The target was a nucleotidyltransferase from Flavobacteriaceae: MENQDIRWKQRFEHYSNALKLLNIAVSIGYEKMDDLQKEGFVQRFEFTHELSWKLMKDYLNYQGNFEINGSRDAIREAFKVGLIQDGEVWMEMIKSRNLSSHTYDEATLRQILESVSQKYIKEFNLFFTKMTSLR

The starting binder was a nanobody (VHH): QVQLQESGGGLVQPGGSLRLSCAASGDTSSIIAWGWYRQSPGKQRELVATIDRYGIKLHVYSVKGRFTISRENAKNAWYLQMNSLKPEDTGVYYCHAALSGFRDSWGQGTQVTVSS

In silico complex, binder last:
Amino acid sequence: MENQDIRWKQRFEHYSNALKLLNIAVSIGYEKMDDLQKEGFVQRFEFTHELSWKLMKDYLNYQGNFEINGSRDAIREAFKVGLIQDGEVWMEMIKSRNLSSHTYDEATLRQILESVSQKYIKEFNLFFTKMTSLR
Amino acid sequence: QVQLQESGGGLVQPGGSLRLSCAASGDTSSIIAWGWYRQSPGKQRELVATIDRYGIKLHVYSVKGRFTISRENAKNAWYLQMNSLKPEDTGVYYCHAALSGFRDSWGQGTQVTVSS
């Protein structure tokens, strides 16, 4: 029990750092980036997304729920218990994350980065605020 | 807290070079990205170049090939090597540290002027 409280708080620190770096990339804007930099921007999204659902899992384990098997489960349960507000955007992130790992083309990468900049970053920051309140 | 101090600004002719330095003191272990921003007259402060703790570098396209960011971990310092300077590079340059816990630290700024 005490180890699980420490675990989600350590995960939260890593999530917070990844999110800070992602906010920097969003503030630059992908339109000002070359292809290599856009790949780095996508990597920051990928790190932040992975840490977000693992944070959900670690917190839910601390709350006694040990039935979380992957990102979809974590996001569904986090929405159910009120850790996140827009389940549809979070489910869209799963699709974008899968696209980013399978094939690269500029149009797809641009669409992912646009979604990160317009929608996903807002949800990540809301989740940060929620988890800060629970610490 | 993290305190930052820039040096190396000045007046230079077009085509010239300058090297900006940033020295950090205090809780330097909290730094997760090291950067340089600039502010031209009448414009908003913009990123010039940054490198994060994972080695991912970002820079604006207009400085690609001319400016290079580097770090010297042993001295808690980072640098901006500025080559082939143009009048449009004129502005106040700020070193920046992104810190854990959603914090930032900024230097006081150093003037770079590129003119005949």
């Amino acid at each position: 029990m005490e180890n699980q409280d420490i675990r989600w708080k350590q995960r939260f620190e890593h999530y917070s750092n990844a999110l800070k770096l992602l906010n920097i990339a969003v503030s630059i804007g992908y339109e000002k980036m070359d292809d290599l930099q856009k790949e780095g921007f996508v990597q920051r999204f990928e790190f932040t997304h992975e840490l977000s659902w693992k944070l959900m899992k670690d917190y839910l384990n601390y709350q006694g729920n040990f039935e979380i098997n992957g990102s979809r489960d974590a996001i569904r349960e986090a929405f159910k218990v009120g850790l996140i507000q827009d389940g549809e955007v979070w489910m869209e992130m799963i699709k974008s994350r899968n696209l980013s790992s399978h094939t690269y083309d500029e149009a797809t990468l641009r669409q992912i980065l646009e979604s990160v900049s317009q929608k996903y970053i807002k949800e990540f920051n809301l989740f940060f605020t929620k988890m800060t309140s629970l610490r | 807290q993290v305190q930052l101090q820039e040096s190396g600004g000045g007046l230079v002719q077009p085509g010239g070079s300058l090297r900006l330095s940033c020295a950090a003191s205090g809780d330097t272990s909290s730094i997760i990205a090291w950067g340089w921003y600039r502010q031209s007259p009448g414009k908003q402060r913009e990123l010039v170049a940054t490198i994060d703790r994972y080695g991912i570098k970002l820079h604006v396209y207009s400085v690609k090939g001319r400016f290079t960011i580097s770090r010297e971990n042993a001295k808690n310092a980072w640098y901006l090597q500025m080559n082939s300077l143009k009048p449009e590079d004129t502005g106040v340059y700020y070193c920046h540290a992104a810190l854990s816990g959603f914090r930032d630290s900024w230097g006081q700024g150093t003037q770079v002027t590129v003119s005949s």

The site was a mostly helical surface of the target, running from Ser16 to Phe47 and including Asn125 and Phe128, with Met33 and Asp34 in a loop. The nanobody set CDR1 and CDR3 around the target's Lys20, and CDR2 along Leu21, Ile28, Gln37 and Arg44. Numbering ran sequentially along each chain and followed no antibody scheme. All structures and binding effects came from computation, and none was measured.

The first candidate had isoleucine in place of Arg53 in CDR2, and was predicted to bind more strongly than the starting design. The arginine had only grazed the target's Asn17, and the isoleucine made no lasting contact. However, the binder's neighboring Asp52 now packed against the target's Arg44. Removing a positive charge near that arginine may have helped the salt-bridged pair settle together. This candidate became the current lead.

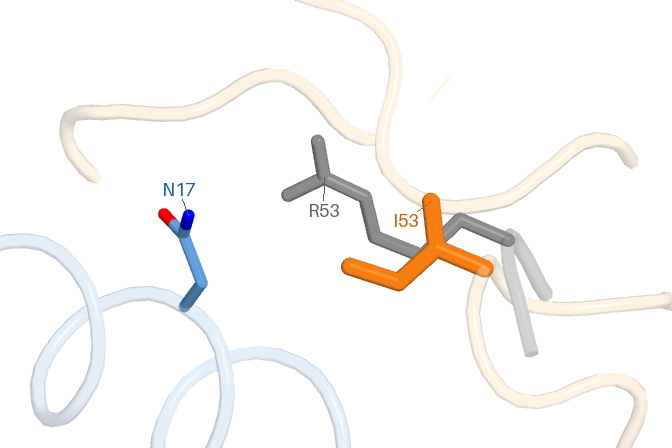
Isoleucine in place of Arg53 near Asn17, with the old side chain gray, the new one orange and target residues blue. These views use one predicted model apiece and draw its polar contacts as dashes; the text goes by what most predictions agree on, which may be fewer bonds.

Leucine in place of Ile32 in CDR1 had a neutral influence on predicted binding. Isoleucine had rested on the target's Asn17, Lys20 and Leu21, while leucine kept Asn17 and Lys20 but let go of Leu21. A differently branched hydrophobic side chain of the same size apparently served equally well. Ile32 stayed.

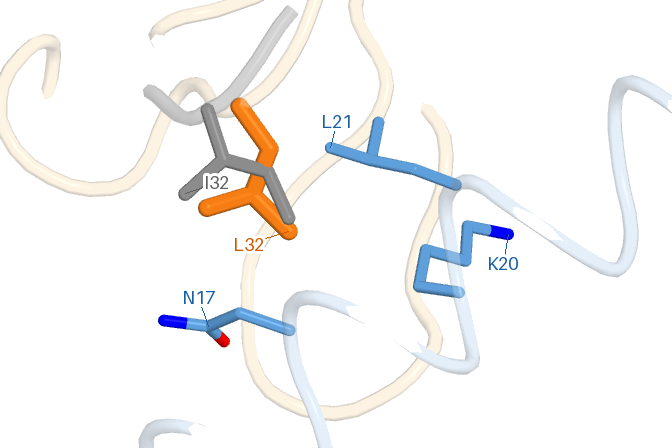
Leucine in place of Ile32, with the target's Asn17, Lys20 and Leu21.

The binder bearing tryptophan in place of Ile56 in CDR2 was expected to stick to the target better than the current lead. Isoleucine had lain against the target's Gly40 and Gln43, whereas tryptophan spanned Ala25, Gly40 and Arg44. Small residues such as alanine and glycine leave room on a helix for a broad ring, and arginine offers a good surface to lie against. That fit probably outweighed the packing lost by the binder's Asp52 on Arg44 and by Leu58 on Ala25 and Arg44. Trp56 was carried forward.

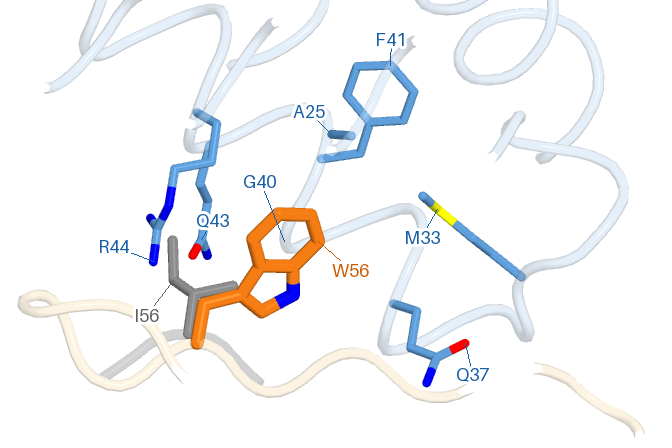
Tryptophan in place of Ile56, among target residues including Ala25, Gly40, Gln43 and Arg44.

Threonine in place of Ser100 in CDR3 was evaluated next, and this candidate was predicted to bind about as strongly as the current lead. Serine had brushed the target's Asn17, and threonine brushed both Glu13 and Asn17. The added methyl group seemed to find nothing substantial to pack against, and the edit was dropped.

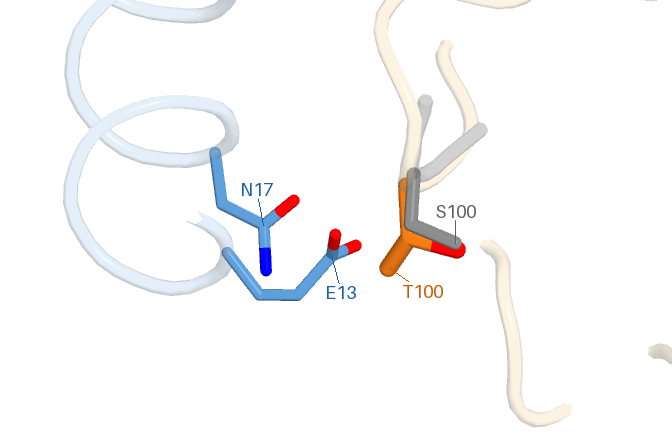
Threonine in place of Ser100, near the target's Glu13 and Asn17.

Together, asparagine in place of Tyr54, asparagine in place of Ser100 and aspartate in place of Phe102 strongly disfavored binding in the prediction. Tyr54 had packed on the target's Leu21, Arg44 and Phe47, but asparagine only skimmed Leu21. Phe102 had covered Ser16, Leu19, Lys20 and Phe128, and aspartate exchanged this for a salt bridge to Lys20. Position 100 remained peripheral. The binder's Trp56 gained packing and a hydrogen bond at Gln37, and Asp52 packed on Arg44 again. Losing both aromatic rings likely cost more than these gains returned, though no edit could be blamed alone. None was kept.

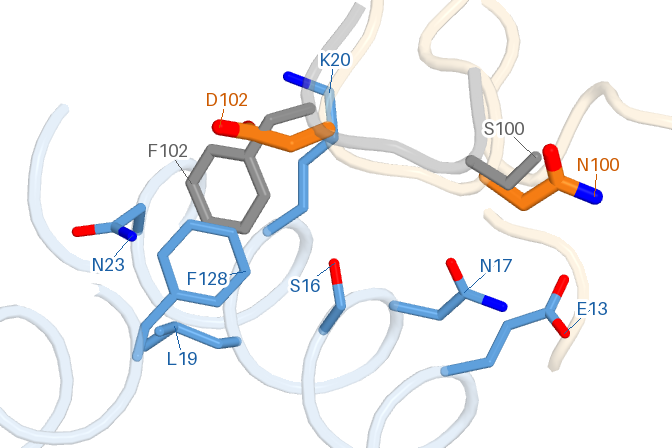
Aspartate in place of Phe102 and asparagine in place of Ser100, with target residues including Asn17, Leu19, Lys20 and Phe128.

The candidate bearing valine in place of Leu58, leucine in place of His59 and methionine in place of Phe102 was predicted to stick far better than the current lead. Val58 kept the target's Ile28 and Gln37 but gave up Met33. Leu59 preserved the hydrogen bond from its own backbone to Gln37. Met102 held Leu19, Lys20 and Phe128, releasing Ser16. Meanwhile, the binder's Trp56 gained packing on Gln37 and a hydrogen bond to its backbone. The shorter valine may have made room for the tryptophan, but the same Trp56 contacts had appeared in the previous candidate, so they could not alone account for the gain. All three edits entered the current lead.

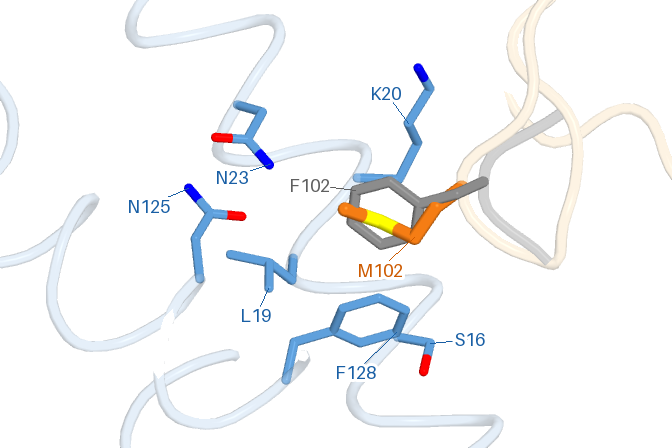
Methionine in place of Phe102, with target residues including Ser16, Leu19, Lys20 and Phe128.

With glycine in place of Met102, the binder was computed to bind more weakly than the current lead. Methionine had packed on the target's Leu19, Lys20 and Phe128, while glycine, having no side chain, scarcely reached Lys20. This suggested that the patch needed hydrophobic cover, and extra flexibility in CDR3 may have added to the cost. Met102 stayed.

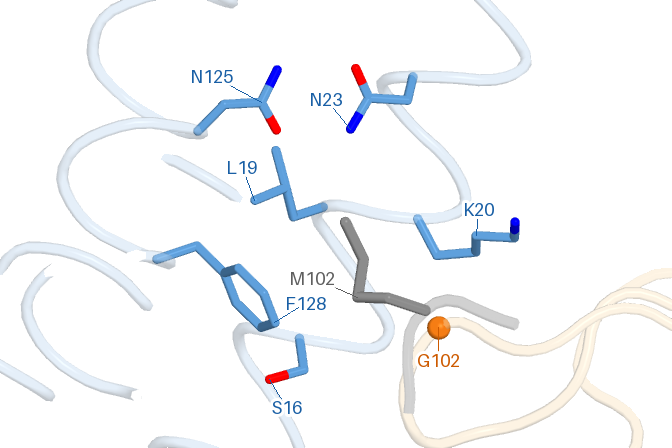
Glycine in place of Met102, facing target residues including Leu19, Lys20 and Phe128.

Phenylalanine in place of Thr50 in CDR2 left predicted binding about the same. Threonine had been in only faint contact with the target's Ile28. The ring packed on both Ile24 and Ile28, but the binder's Val58 lost its own hold on Ile28. One hydrophobic contact seemed to have displaced another, and the edit was not adopted.

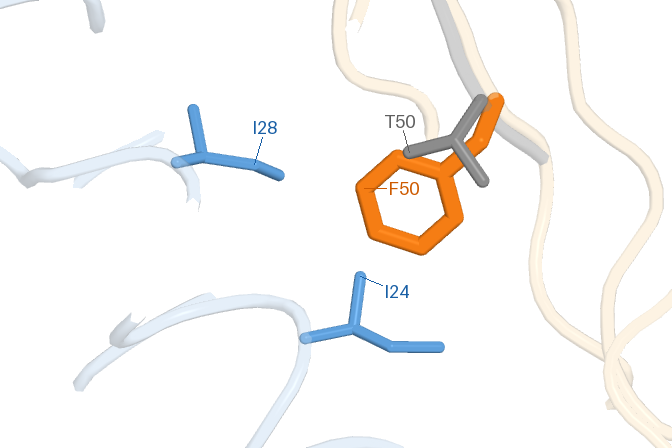
Phenylalanine in place of Thr50, with the target's Ile24 and Ile28.

The binder bearing valine in place of Tyr54 in CDR2 was expected to stick less well than the current lead. The tyrosine had lain against the target's Leu21 and Phe47, whereas valine made no stable contact. Hydrophobic character was apparently insufficient without the reach of the ring. Tyr54 was retained.

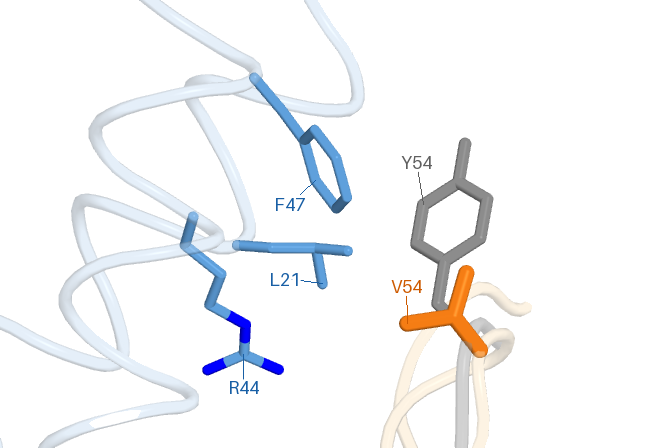
Valine in place of Tyr54, with the target's Leu21, Arg44 and Phe47.

Phenylalanine in place of Met102, a return to the starting residue, gave a candidate predicted to bind as strongly as the current lead. The ring covered the target's Leu19, Lys20 and Phe128 as methionine had, and also regained Ser16. Either large hydrophobic side chain therefore seemed to suit this patch, which pointed to the edits at 58 and 59 as the likelier source of the earlier large gain. The current lead kept methionine.

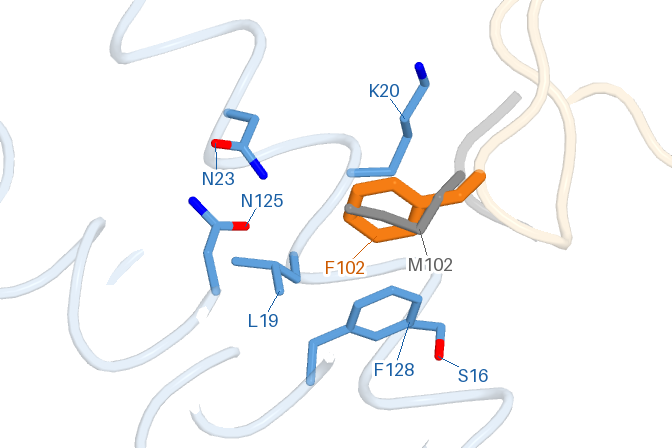
Phenylalanine in place of Met102, beside target residues including Ser16, Leu19, Lys20 and Phe128.

Histidine in place of Leu59, leucine in place of Ala98 and threonine in place of Arg103 jointly disfavored predicted binding by a wide margin. His59 lost the backbone hydrogen bond to the target's Gln37 and only brushed it and Lys32. Leu98 added Ile24 to the alanine's contact with Lys20, and Thr103 lost the arginine's faint touch on Lys20. CDR3 formed new hydrogen bonds to Asn17 and Lys20, but the binder's Met102 stopped packing on Leu19 and Lys20, and Tyr61 lost its backbone hydrogen bond with the target's Lys32. Extra bulk at 98 may have shifted the loop, although the edits could not be separated. All were discarded.

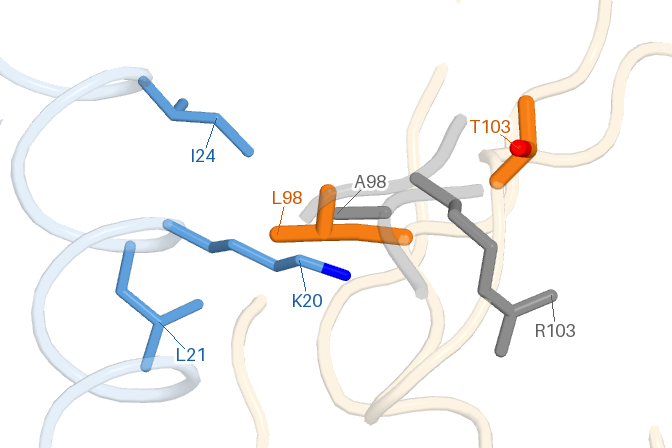
Leucine in place of Ala98 and threonine in place of Arg103, with the target's Lys20, Leu21 and Ile24.

The binder bearing aspartate in place of Ala98 in CDR3 was predicted to stick far worse than the current lead. Alanine had simply packed on the target's Lys20. Aspartate packed on Lys20 and Ile24 and formed a salt bridge with the lysine, but the binder's Asp104 lost its own bridge to that residue. The backbone bond between the binder's Tyr61 and the target's Lys32 disappeared again. The edit seemed to have traded one salt bridge for another while forcing a larger, charged group against hydrophobic Ile24. Ala98 stayed.

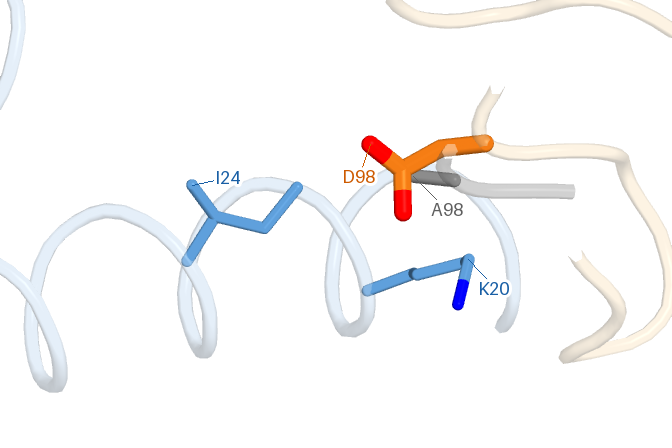
Aspartate in place of Ala98, with the target's Lys20 and Ile24.

Asparagine in place of Leu59 in CDR2 was evaluated, and the modelled binding was about as strong as that of the current lead. Leucine had contributed a backbone hydrogen bond to the target's Gln37, while asparagine only grazed Lys32 and Gln37. Neither that bond nor a hydrophobic side chain appeared essential here. The edit was set aside.

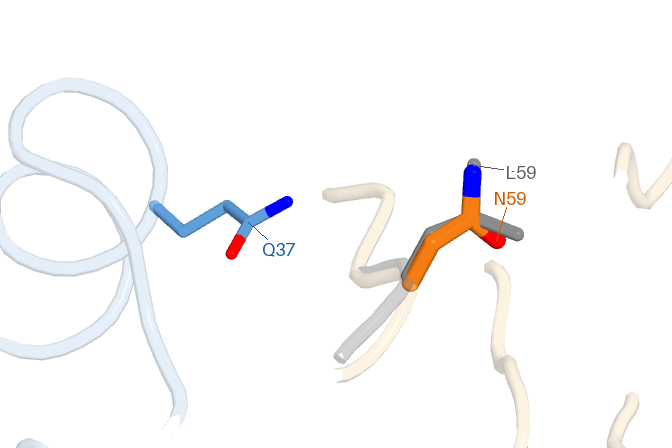
Asparagine in place of Leu59, near the target's Gln37.

Glutamine in place of Lys57 in CDR2 had no clear influence on predicted binding. Both side chains made only glancing contact with the target's Gln37, so the positive charge probably contributed little to the interface. Lys57 remained.

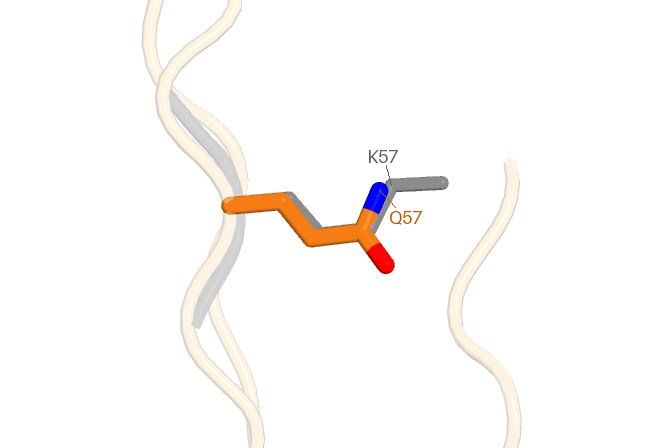
Glutamine in place of Lys57, with no target residue close enough to be drawn.

The candidate bearing methionine in place of Ile32, asparagine in place of Asp52 and phenylalanine in place of Tyr54 was expected to stick far worse than the current lead. It also sat differently on the target. Position 32 moved from the target's Asn17, Lys20 and Leu21 to Leu19, Lys20 and Phe128. Position 54 left Leu21 and Phe47 for Asn23, Val26 and Ile121. Asn52 lacked the aspartate's packing on Leu21 and salt bridge with Arg44, and merely brushed Asn125. Losing that charge pair may have unmoored the nanobody, but no candidate tested it alone. The edits were dropped.

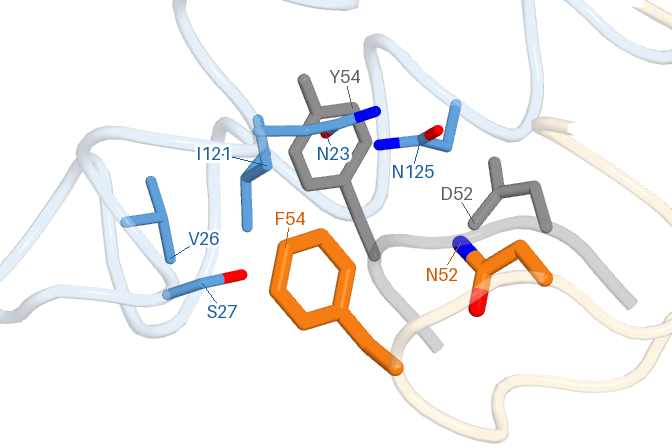
Phenylalanine in place of Tyr54 and asparagine in place of Asp52, with the old binder laid onto the new pose near the target's Asn23, Val26, Ile121 and Asn125.

With isoleucine in place of Trp56, glutamine in place of Leu59 and glutamine in place of Ala98, the binder was predicted to bind far more weakly than the current lead. No reliable placement emerged, so new contacts could not be read. In the current lead, Trp56 had packed on the target's Ala25, Met33, Gln37, Gly40, Phe41 and Arg44, Leu59 had bonded to Gln37, and Ala98 had rested on Lys20. Earlier single edits made the loss of tryptophan and the enlargement of position 98 the likelier causes. Nothing was carried forward.

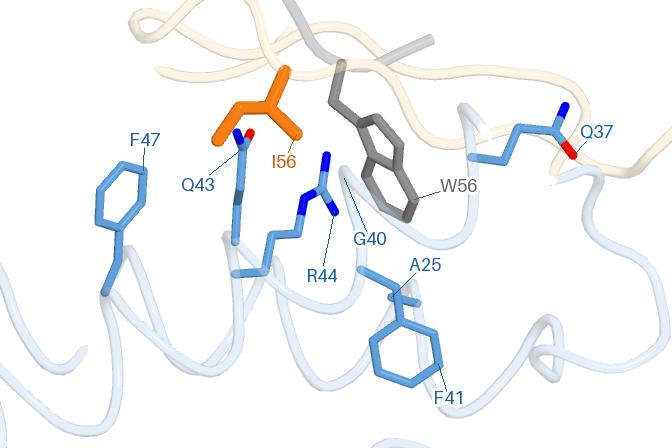
Isoleucine in place of Trp56, with target residues including Ala25, Gln37, Gly40, Phe41 and Arg44.

Proline in place of Lys57, threonine in place of Ser100 and tyrosine in place of Asp104 together strongly disfavored predicted binding. This candidate also lacked a dependable pose. Lys57 and Ser100 had only skimmed the target's Gln37 and Asn17, while Asp104 had formed a salt bridge with Lys20. Threonine at 100 had been neutral alone, so suspicion fell on the lost bridge or on proline constraining the backbone beside Trp56. The current lead was unchanged.

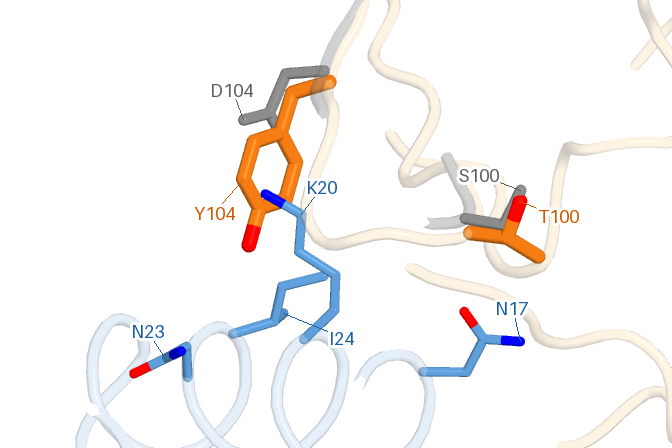
Tyrosine in place of Asp104 and threonine in place of Ser100, with the variant laid onto the earlier pose near the target's Asn17, Lys20, Asn23 and Ile24.

The best design overall carried Ile53, Trp56, Val58, Leu59 and Met102, and was predicted to bind far better than the start, with a confidently modelled interface: QVQLQESGGGLVQPGGSLRLSCAASGDTSSIIAWGWYRQSPGKQRELVATIDIYGWKVLVYSVKGRFTISRENAKNAWYLQMNSLKPEDTGVYYCHAALSGMRDSWGQGTQVTVSS

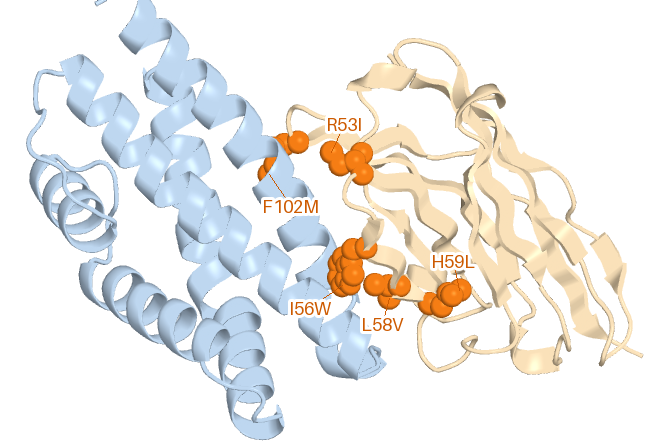
The whole final complex, with the target pale blue, the binder pale orange and side chains that differ from the start as orange spheres.

Overall, the predictions favored large side chains covering separate patches of the target. These were tryptophan at binder position 56, over Ala25, Gly40 and Arg44; tyrosine at 54, on Leu21 and Phe47; and methionine or phenylalanine at 102, on Leu19, Lys20 and Phe128. They also favored isoleucine over arginine at 53, isoleucine or leucine at 32, and a small alanine at 98. Valine at 58, against Ile28 and Gln37, belonged to the best combination but was never tested alone.

The favored design kept salt bridges from binder Asp52, Lys64 and Asp104 to target Arg44, Asp34 and Lys20, respectively, along with the backbone bond from Tyr61 to the target's Lys32, although none of these was probed in isolation. Positions 50, 57, 59 and 100 tolerated the single edits tried without improving. The predictions argued against shrinking the side chains at 54, 56 or 102, and against crowding position 98 or giving up hydrophobic packing for a new salt bridge to Lys20.